The target is the bacteriophage HK97-gp10 tail component from Actinomadura madurae.

Target sequence: MPAGIDRPFRTVRVHVQTKHAATDRTGPEVAADALQNWYDNRVRRGARVTPVGVGERGYGVTDKATYVVIVARVEVFDVHAKFRVSNAVVDVSARTHDQPGVEERAQVDGLAKRVAARLNSFG

Starting minibinder sequence: HEIDFPALLSLVKDLPEEVLKEASAQAKAGGWKGVIAVPVSLREIPDGDIELDLEVHYGVTPEQLKAILEYFKKND

Predicted starting complex, target first:
């Protein structure tokens, strides 16, 4: 087995999903509900979810996950900033193989702020 | 005032540079070398919603890149 083949990959992800209006709710209200459901689900599963100053009701969380590389299971950490801009639910995250610290949190939150700023500039 | 397809398309045009800067900083700190891959998906999903998914994978070997791409094909 080549050296390093079982190491976790490092990734940075930006996921945006828009919401459209429902019968009794606007797109932004549907997005707010989706974010609240995400929050409730994460807390129910025991995650430590903290507020961050990004978008509308931004949240930060660090997840531990298992990643499969060929035949090896590798533990990784996903640092998330999840937030809303208008009708868009946004998740900005980075995956690390080491326990994330304040620097990784700050990098994810900083990228999230830039994403939020760009989405706000479009209206 | 709602985010629409043109807004997300504009994000796709500009955002990879921002993400590459963050990825490069983390790669430098960790001593990572290898290929940087940026798969991007912008699509209409059921119910007319729009989804943008942008990922930057850095510090990967060609073998790891092949595995990443196969994994996403299976899960998408």
């Amino acid at each position: 087995m080549p050296a390093g083949i079982d190491r976790p990959f490092r990734t940075v992800r930006v996921h945006v999903q828009t919401k459209h209006a429902a019968t009794d709710r606007t797109g932004p209200e549907v997005a707010a509900d989706a974010l609240q459901n995400w929050y409730d689900n994460r807390v129910r599963r025991g995650a430590r979810v903290t507020p961050v100053g990004v978008g509308e009701r931004g949240y930060g969380v660090t997840d531990k996950a298992t990643y499969v590389v060929i035949v090896a299971r590798v533990e990784v950490f996903d640092v998330h900033a999840k937030f809303r801009v208008s009708n868009a639910v946004v998740d900005v995250s980075a995956r690390t193989h080491d326990q994330p610290g304040v620097e990784e949190r700050a990098q994810v939150d900083g990228l999230a702020k830039r994403v939020a700023a760009r989405l706000n500039s479009f209206g | 005032h709602e985010i629409d397809f043109p807004a997300l398309l504009s994000l796709v045009k500009d955002l990879p540079e921002e993400v590459l800067k963050e990825a490069s900083a983390q790669a430098k700190a960790g001593g990572w070398k290898g290929v940087i891959a940026v798969p991007v998906s912008l699509r209409e999903i059921p119910d007319g919603d729009i989804e943008l998914d942008l990922e930057v994978h850095y510090g990967v070997t060609p073998e790891q890149l092949k595995a990443i791409l196969e994994y996403f094909k299976k899960n998408d």

All structures and binding outcomes described here are computed predictions, not measurements.

## Mutant 1: Asp53→Tyr

With Asp53→Tyr, in the binder's second strand, predicted binding is essentially unchanged. The aspartate forms a salt bridge with target Arg13 and touches His15, while the tyrosine rests against both. Ring contact may make up for the lost charge pair. The starting design remains the current lead.

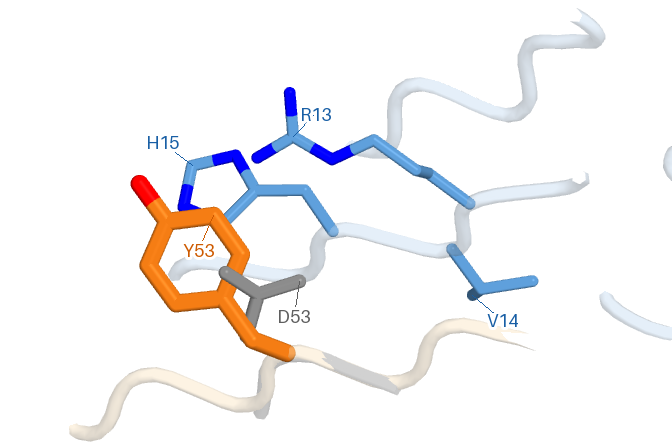
Asp53→Tyr beside target Arg13 and His15, with the old side chain in gray, the new one in orange and target residues in blue. Only one of the repeated predictions is pictured each time, with dashes for its possible hydrogen bonds; the text goes by what most predictions agree on, which may be fewer bonds.

## Mutant 2: Leu15→Trp

Leu15→Trp, in the binder's first helix, brings no clear predicted gain or loss. Both side chains lie against target Val14 and Val115. This hydrophobic patch accepts the larger ring, but the added bulk finds no new partner. Leucine stays.

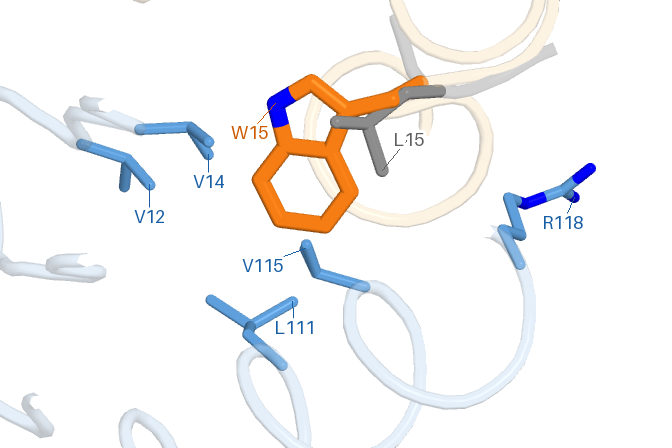
Leu15→Trp with target Val14, Val115 and neighboring residues.

## Mutant 3: Tyr58→Asp and Gln64→Met

Tyr58→Asp in the second strand and Gln64→Met in the second helix are together predicted to weaken binding. Aspartate keeps the backbone pairing with target Arg10 and gains a salt bridge to Arg7, but loses tyrosine's packing and additional hydrogen bond with Arg10. Methionine gives up glutamine's hydrogen bond to the target Gly4 backbone. Either loss could be responsible, and both mutations are dropped.

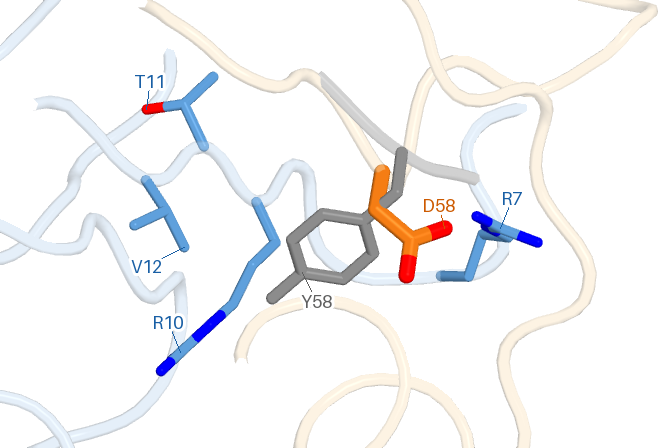
Tyr58→Asp near target Arg7 and Arg10.

## Mutant 4: Glu22→Leu

The calculation is indifferent to Glu22→Leu in the first helix. Glutamate's salt bridge with target Arg114 gives way to leucine contacts with Val12, Gln107 and Leu111. The position borders both charged and nonpolar surface, and trading one for the other appears to break even. The current lead is unchanged.

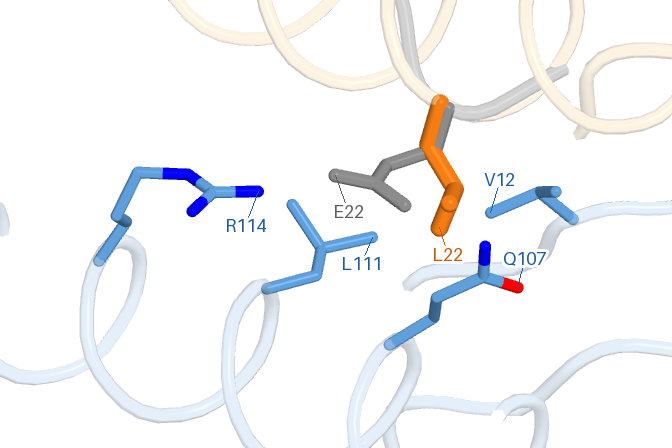
Glu22→Leu among target Val12, Gln107, Leu111 and Arg114.

## Mutant 5: Ile50→Val and Tyr58→Leu

Combining Ile50→Val and Tyr58→Leu, both in the second strand, gives a predicted loss. Valine preserves the backbone hydrogen bonds to target Thr18. Leucine still pairs with and touches target Arg10, but lacks tyrosine's extra hydrogen bond and its flat ring, a shape that suits arginine. Position 58 is the likelier cause, though it is not isolated here. Neither mutation is kept.

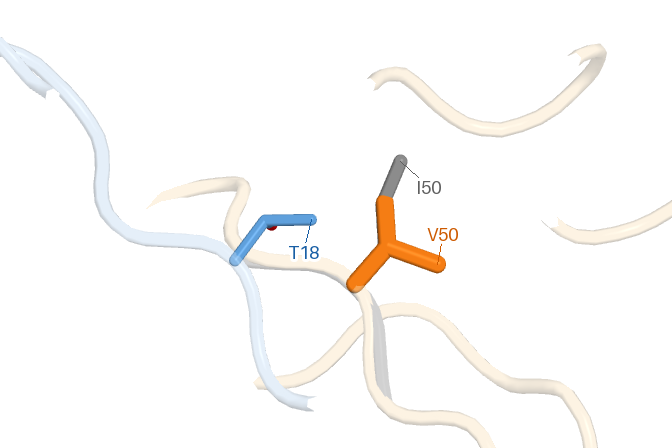
Ile50→Val beside target Thr18.

## Mutant 6: Asp14→Tyr and Glu22→Tyr

Asp14→Tyr and Glu22→Tyr, both in the first helix, leave predicted binding about the same. Tyr14 touches target Arg118, as the aspartate does. Tyr22 exchanges the Arg114 salt bridge for contact with target Val12, Ala94 and Gln107, while binder Glu18 loses its salt bridge to Arg118. New packing may offset the lost charge pairs. The pair is not carried forward.

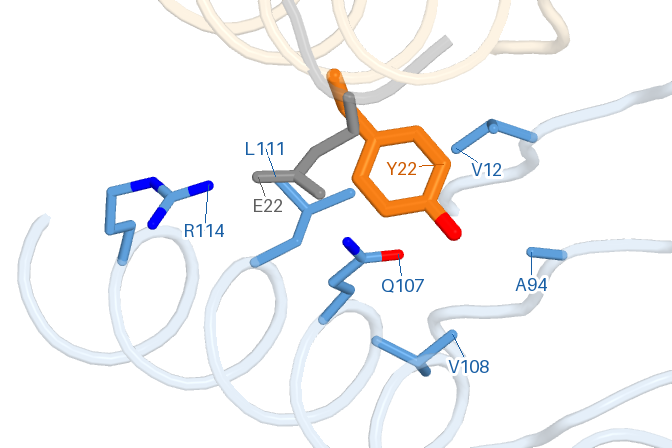
Glu22→Tyr with target Val12, Ala94, Gln107 and Arg114.

## Mutant 7: Ala7→Tyr

Ala7→Tyr, early in the first helix, is neither favored nor disfavored by the calculation. Alanine touches only target Phe122, whereas tyrosine lies against Leu119, Phe122 and Gly123 and hydrogen-bonds to their backbone. However, binder Ile3, Leu8 and Leu15 lose hydrophobic contacts, which may cancel the benefit. Alanine is retained.

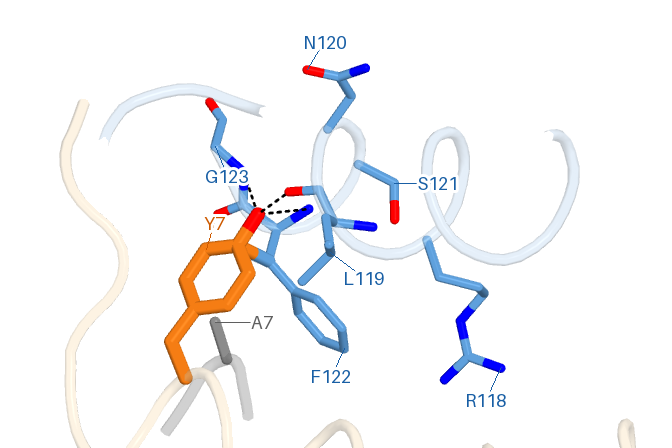
Ala7→Tyr near target Leu119, Phe122 and Gly123.

## Mutant 8: Tyr58→Trp

Tyr58→Trp, in the second strand, is predicted to strengthen binding. Tryptophan gives up tyrosine's extra hydrogen bond to target Arg10, keeps the backbone pairing and packing there, and also reaches Val12. Given the predicted losses in the mutants carrying aspartate or leucine here, broad aromatic surface seems to matter more than that hydrogen bond. This mutant becomes the current lead.

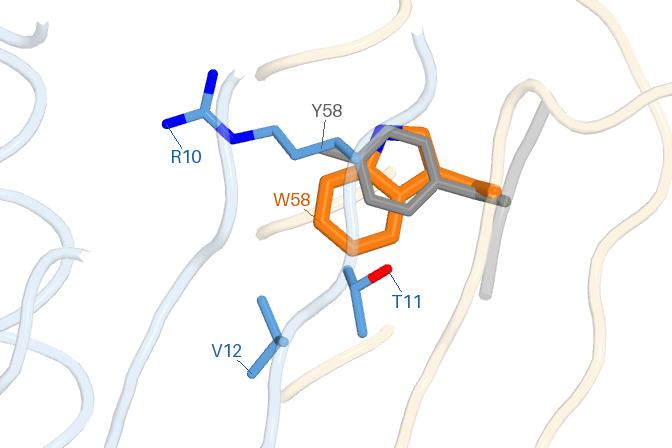
Tyr58→Trp against target Arg10, Thr11 and Val12.

## Mutant 9: Ile3→Phe and Leu54→Ile

Ile3→Phe in the N-terminal loop and Leu54→Ile in the second strand together yield a predicted gain. Ile3 touches target Thr18, Ala88 and Leu119. Phenylalanine leaves Thr18 but adds Val85, Ser86 and Phe122, keeping the backbone hydrogen bond to Asn87. Position 54 pairs with the target Val14 backbone as before. The ring may fill a largely hydrophobic pocket better, and β-branched isoleucine may steady the strand, but their contributions cannot be separated. Both enter the current lead.

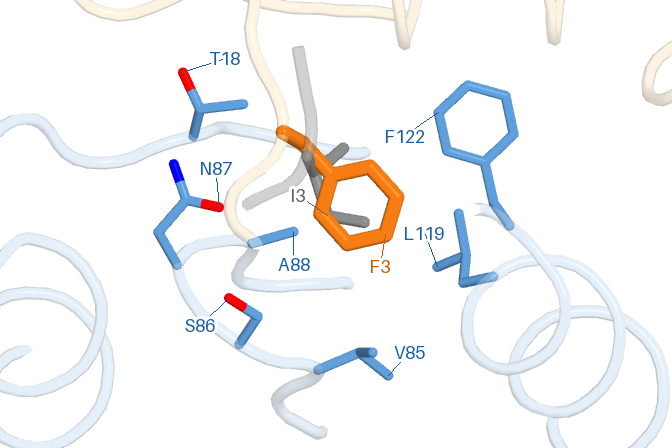
Ile3→Phe among target Val85, Ala88, Leu119 and Phe122.

## Mutant 10: Glu22→Val

Predicted binding holds roughly level with Glu22→Val in the first helix. In the current lead, glutamate touches target Leu111 and forms a salt bridge with Arg114. Valine contacts Val12 and Leu111 but lets go of the arginine. As with leucine, this looks like an even trade, and the mutation is set aside.

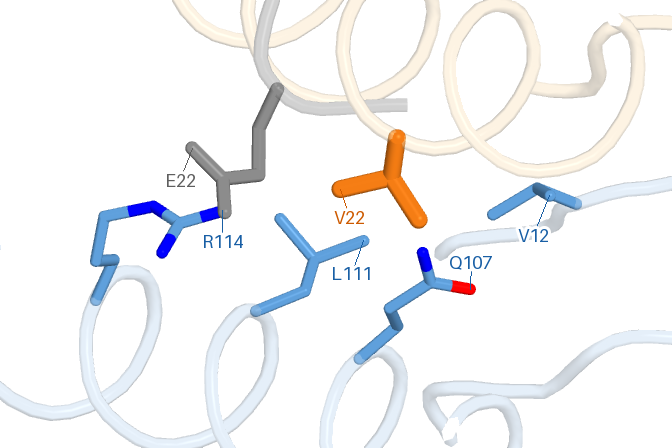
Glu22→Val near target Val12, Leu111 and Arg114.

## Mutant 11: Glu2→Gln

Glu2→Gln, in the N-terminal loop, makes little difference to predicted binding. Both residues rest against target Pro28 and Asn87. Glutamate has no salt bridge to lose, so its charge appears dispensable. The current lead stands.

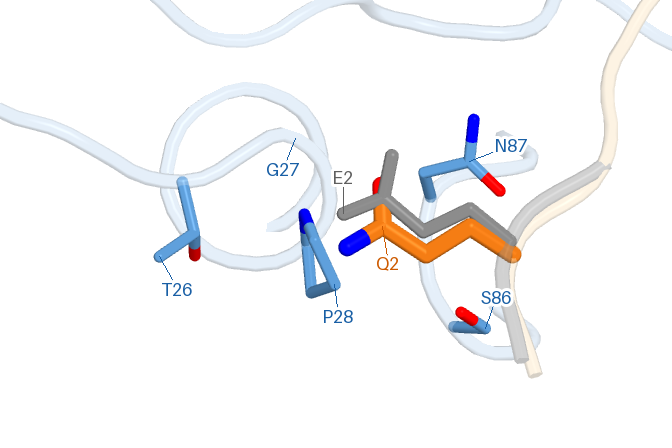
Glu2→Gln beside target Pro28 and Asn87.

## Mutant 12: Leu11→Ala

The Leu11→Ala mutant, altered in the first helix, is expected to be a much weaker binder. Leucine lies against target Arg118 and Phe122, but alanine reaches only Phe122. Binder Phe3 and Leu8 also lose contact with target Val85 and Thr18, respectively. Shortening the side chain probably leaves a gap between the helices and loosens the surrounding hydrophobic cluster. Leucine stays.

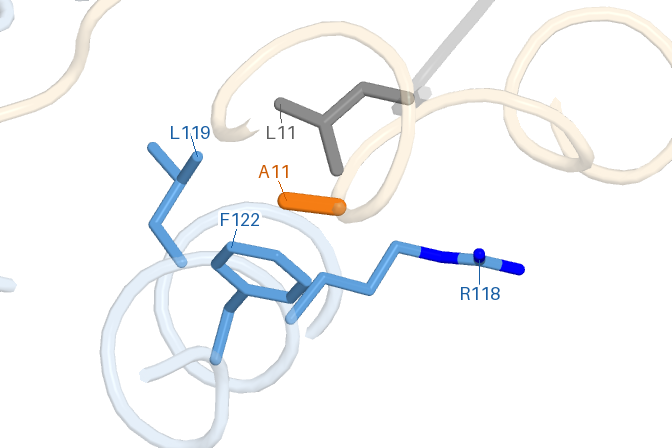
Leu11→Ala facing target Arg118, Leu119 and Phe122.

## Mutant 13: Gln26→Asn and Ile54→Val

With Gln26→Asn in the first helix and Ile54→Val in the second strand, predicted binding is reduced. Glutamine touches target Gln107 and hydrogen-bonds to its backbone. Asparagine bonds to its side chain instead and also touches Pro8 and Phe9. Valine keeps the backbone pairing with target Val14. Both side chains are shorter, but the contacts do not clearly explain the loss. Neither is adopted.

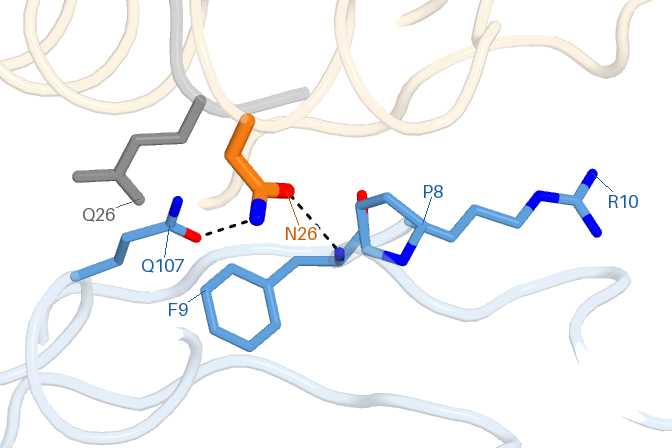
Gln26→Asn near target Pro8, Phe9 and Gln107.

## Mutant 14: Glu22→Thr

For Glu22→Thr, in the first helix, predicted binding is improved. Glutamate's salt bridge to target Arg114 becomes a hydrogen bond, and threonine keeps the Leu111 contact while adding Val12 and Gln107. Leucine, tyrosine and valine also reach Val12, but all abandon Arg114, so threonine's advantage may be that it serves both surfaces. Elsewhere, binder Ser10 gains a hydrogen bond to target Arg118. This mutant is now the current lead.

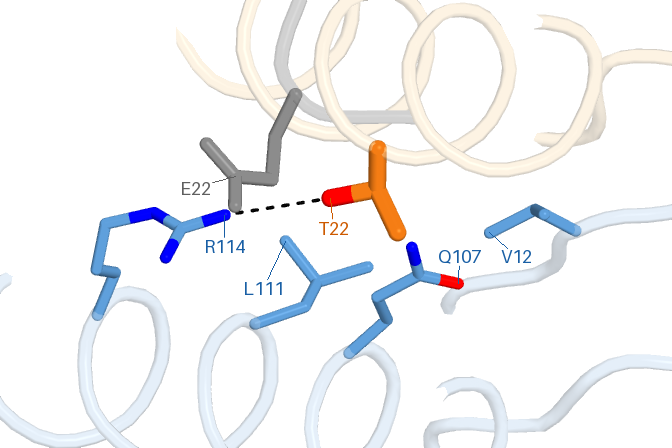
Glu22→Thr among target Val12, Gln107, Leu111 and Arg114.

## Mutant 15: Ala67→Glu

Ala67→Glu, in the second helix, is disfavored by the calculation. Alanine makes no lasting contact with the target, and glutamate only reaches target Pro2. The hydrogen bonds from binder Ser10 to target Arg118 and from binder Gln26 to target Arg10 disappear. The effect may be indirect, since the local contact does not account for it. Alanine is kept.

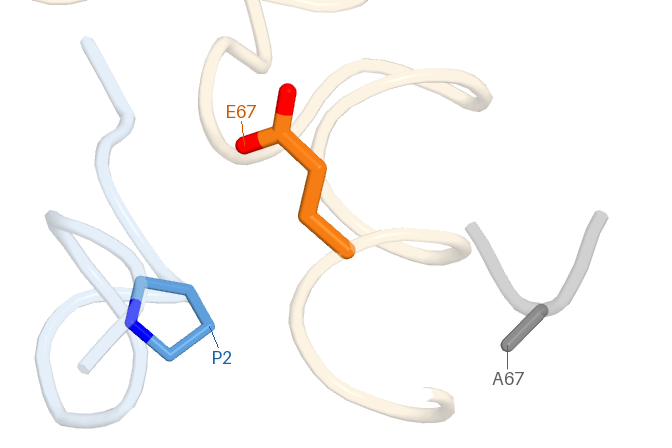
Ala67→Glu near target Pro2, with the old binder laid onto the new pose.

## Mutant 16: Glu51→Asp and Ala67→Glu

Glu51→Asp in the second strand, paired with Ala67→Glu in the second helix, is predicted to weaken binding. Aspartate keeps glutamate's hydrogen bond and packing with target His15 and adds a bond to Gln17, while binder Asp49 loses its own. Glu67 stays clear of the target, and nearby binder Gln64 loses its hold on target Ile5 and Arg7. Because Glu67 alone gives a predicted loss, Asp51 need not be at fault. Both are discarded.

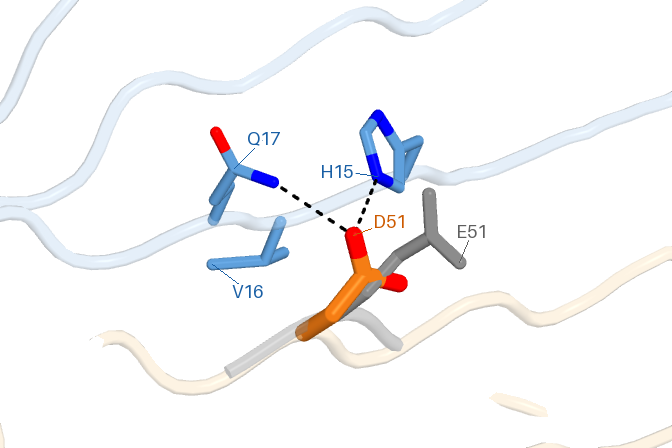
Glu51→Asp beside target His15 and Gln17.

## Mutant 17: Ala7→Ser and Asp47→Asn

A predicted loss follows from Ala7→Ser in the first helix together with Asp47→Asn in the loop between the strands. Serine still touches target Phe122, and asparagine preserves the packing and backbone hydrogen bond with target His20. A hydroxyl may suit the phenylalanine ring less well, but these unchanged contacts offer no clear explanation. The current lead is retained.

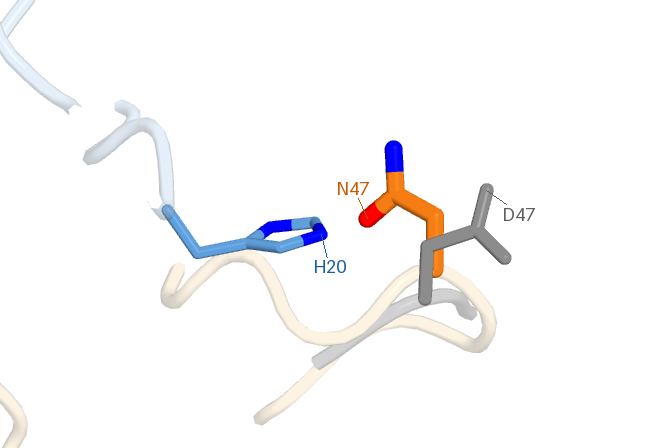
Asp47→Asn beside target His20.

## Mutant 18: His1→Met and Gly34→Val

The mutant with His1→Met at the N-terminus and Gly34→Val in a later loop is expected to be a weaker binder. Methionine keeps the backbone hydrogen bond to target Ser86 and adds contact with Phe122. Position 34 touches the target in neither form, yet binder Trp58 loses contact with target Thr11 and Val12. Valine might strain a loop that needs glycine's flexibility, although neither mutation is tested alone. Neither is carried forward.

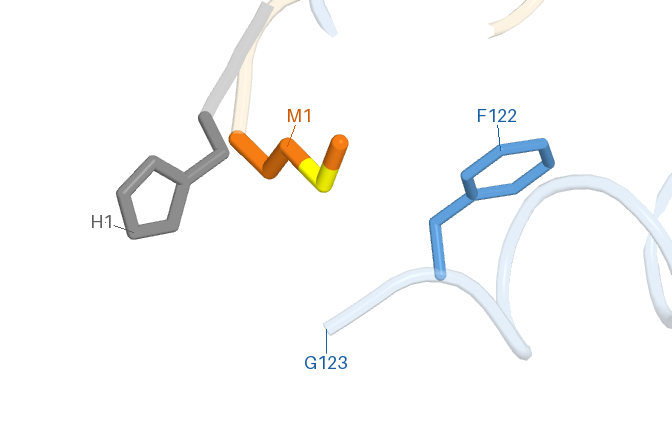
His1→Met near target Phe122 and Gly123.

## The final design

Mutant 14 is the best overall, carrying Ile3→Phe, Glu22→Thr, Leu54→Ile and Tyr58→Trp. Its interface is modeled with confidence, and it is expected to be a much stronger binder than the starting design.

Final sequence: HEFDFPALLSLVKDLPEEVLKTASAQAKAGGWKGVIAVPVSLREIPDGDIELDIEVHWGVTPEQLKAILEYFKKND

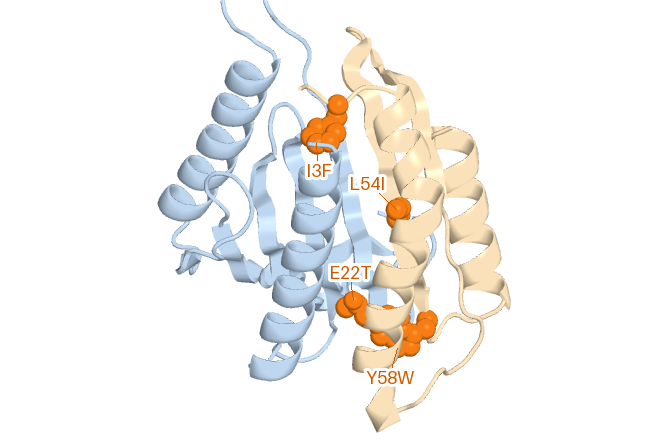
The final complex, with the target in pale blue, the binder in pale orange and the side chains that differ from the start as orange spheres.

## What the predictions favor

The predicted interface rests on a strand and a helix. Binder positions 50, 52, 54, 56 and 58 pair through their backbone with target Thr18, Val16, Val14, Val12 and Arg10. At position 58, the predictions favor a large aromatic side chain, with tryptophan the best of those tried. Position 53 accepts either an acid or a ring beside target Arg13.

The binder's first helix and N-terminal loop cover the target's C-terminal helix. Position 11 needs a substantial hydrophobic side chain such as leucine against target Arg118 and Phe122. Phenylalanine at position 3 suits the adjoining pocket, although it is favored only in combination with Ile54. Position 22 does best with threonine, which is compact enough to sit against target Val12 and Leu111 and polar enough to bond with Arg114. Binder Asp14 and Glu18 add salt bridges to target Arg118 and Arg114.

The predictions argue most strongly against shrinking binder Leu11, and also against glutamate at position 67. Paired mutations suggest caution about removing the ring at 58, shortening residues 26 and 54, or replacing Gly34. Extra bulk at positions 7, 14 and 15 brings no predicted gain, so new contacts seem worthwhile only when the surrounding interface holds together.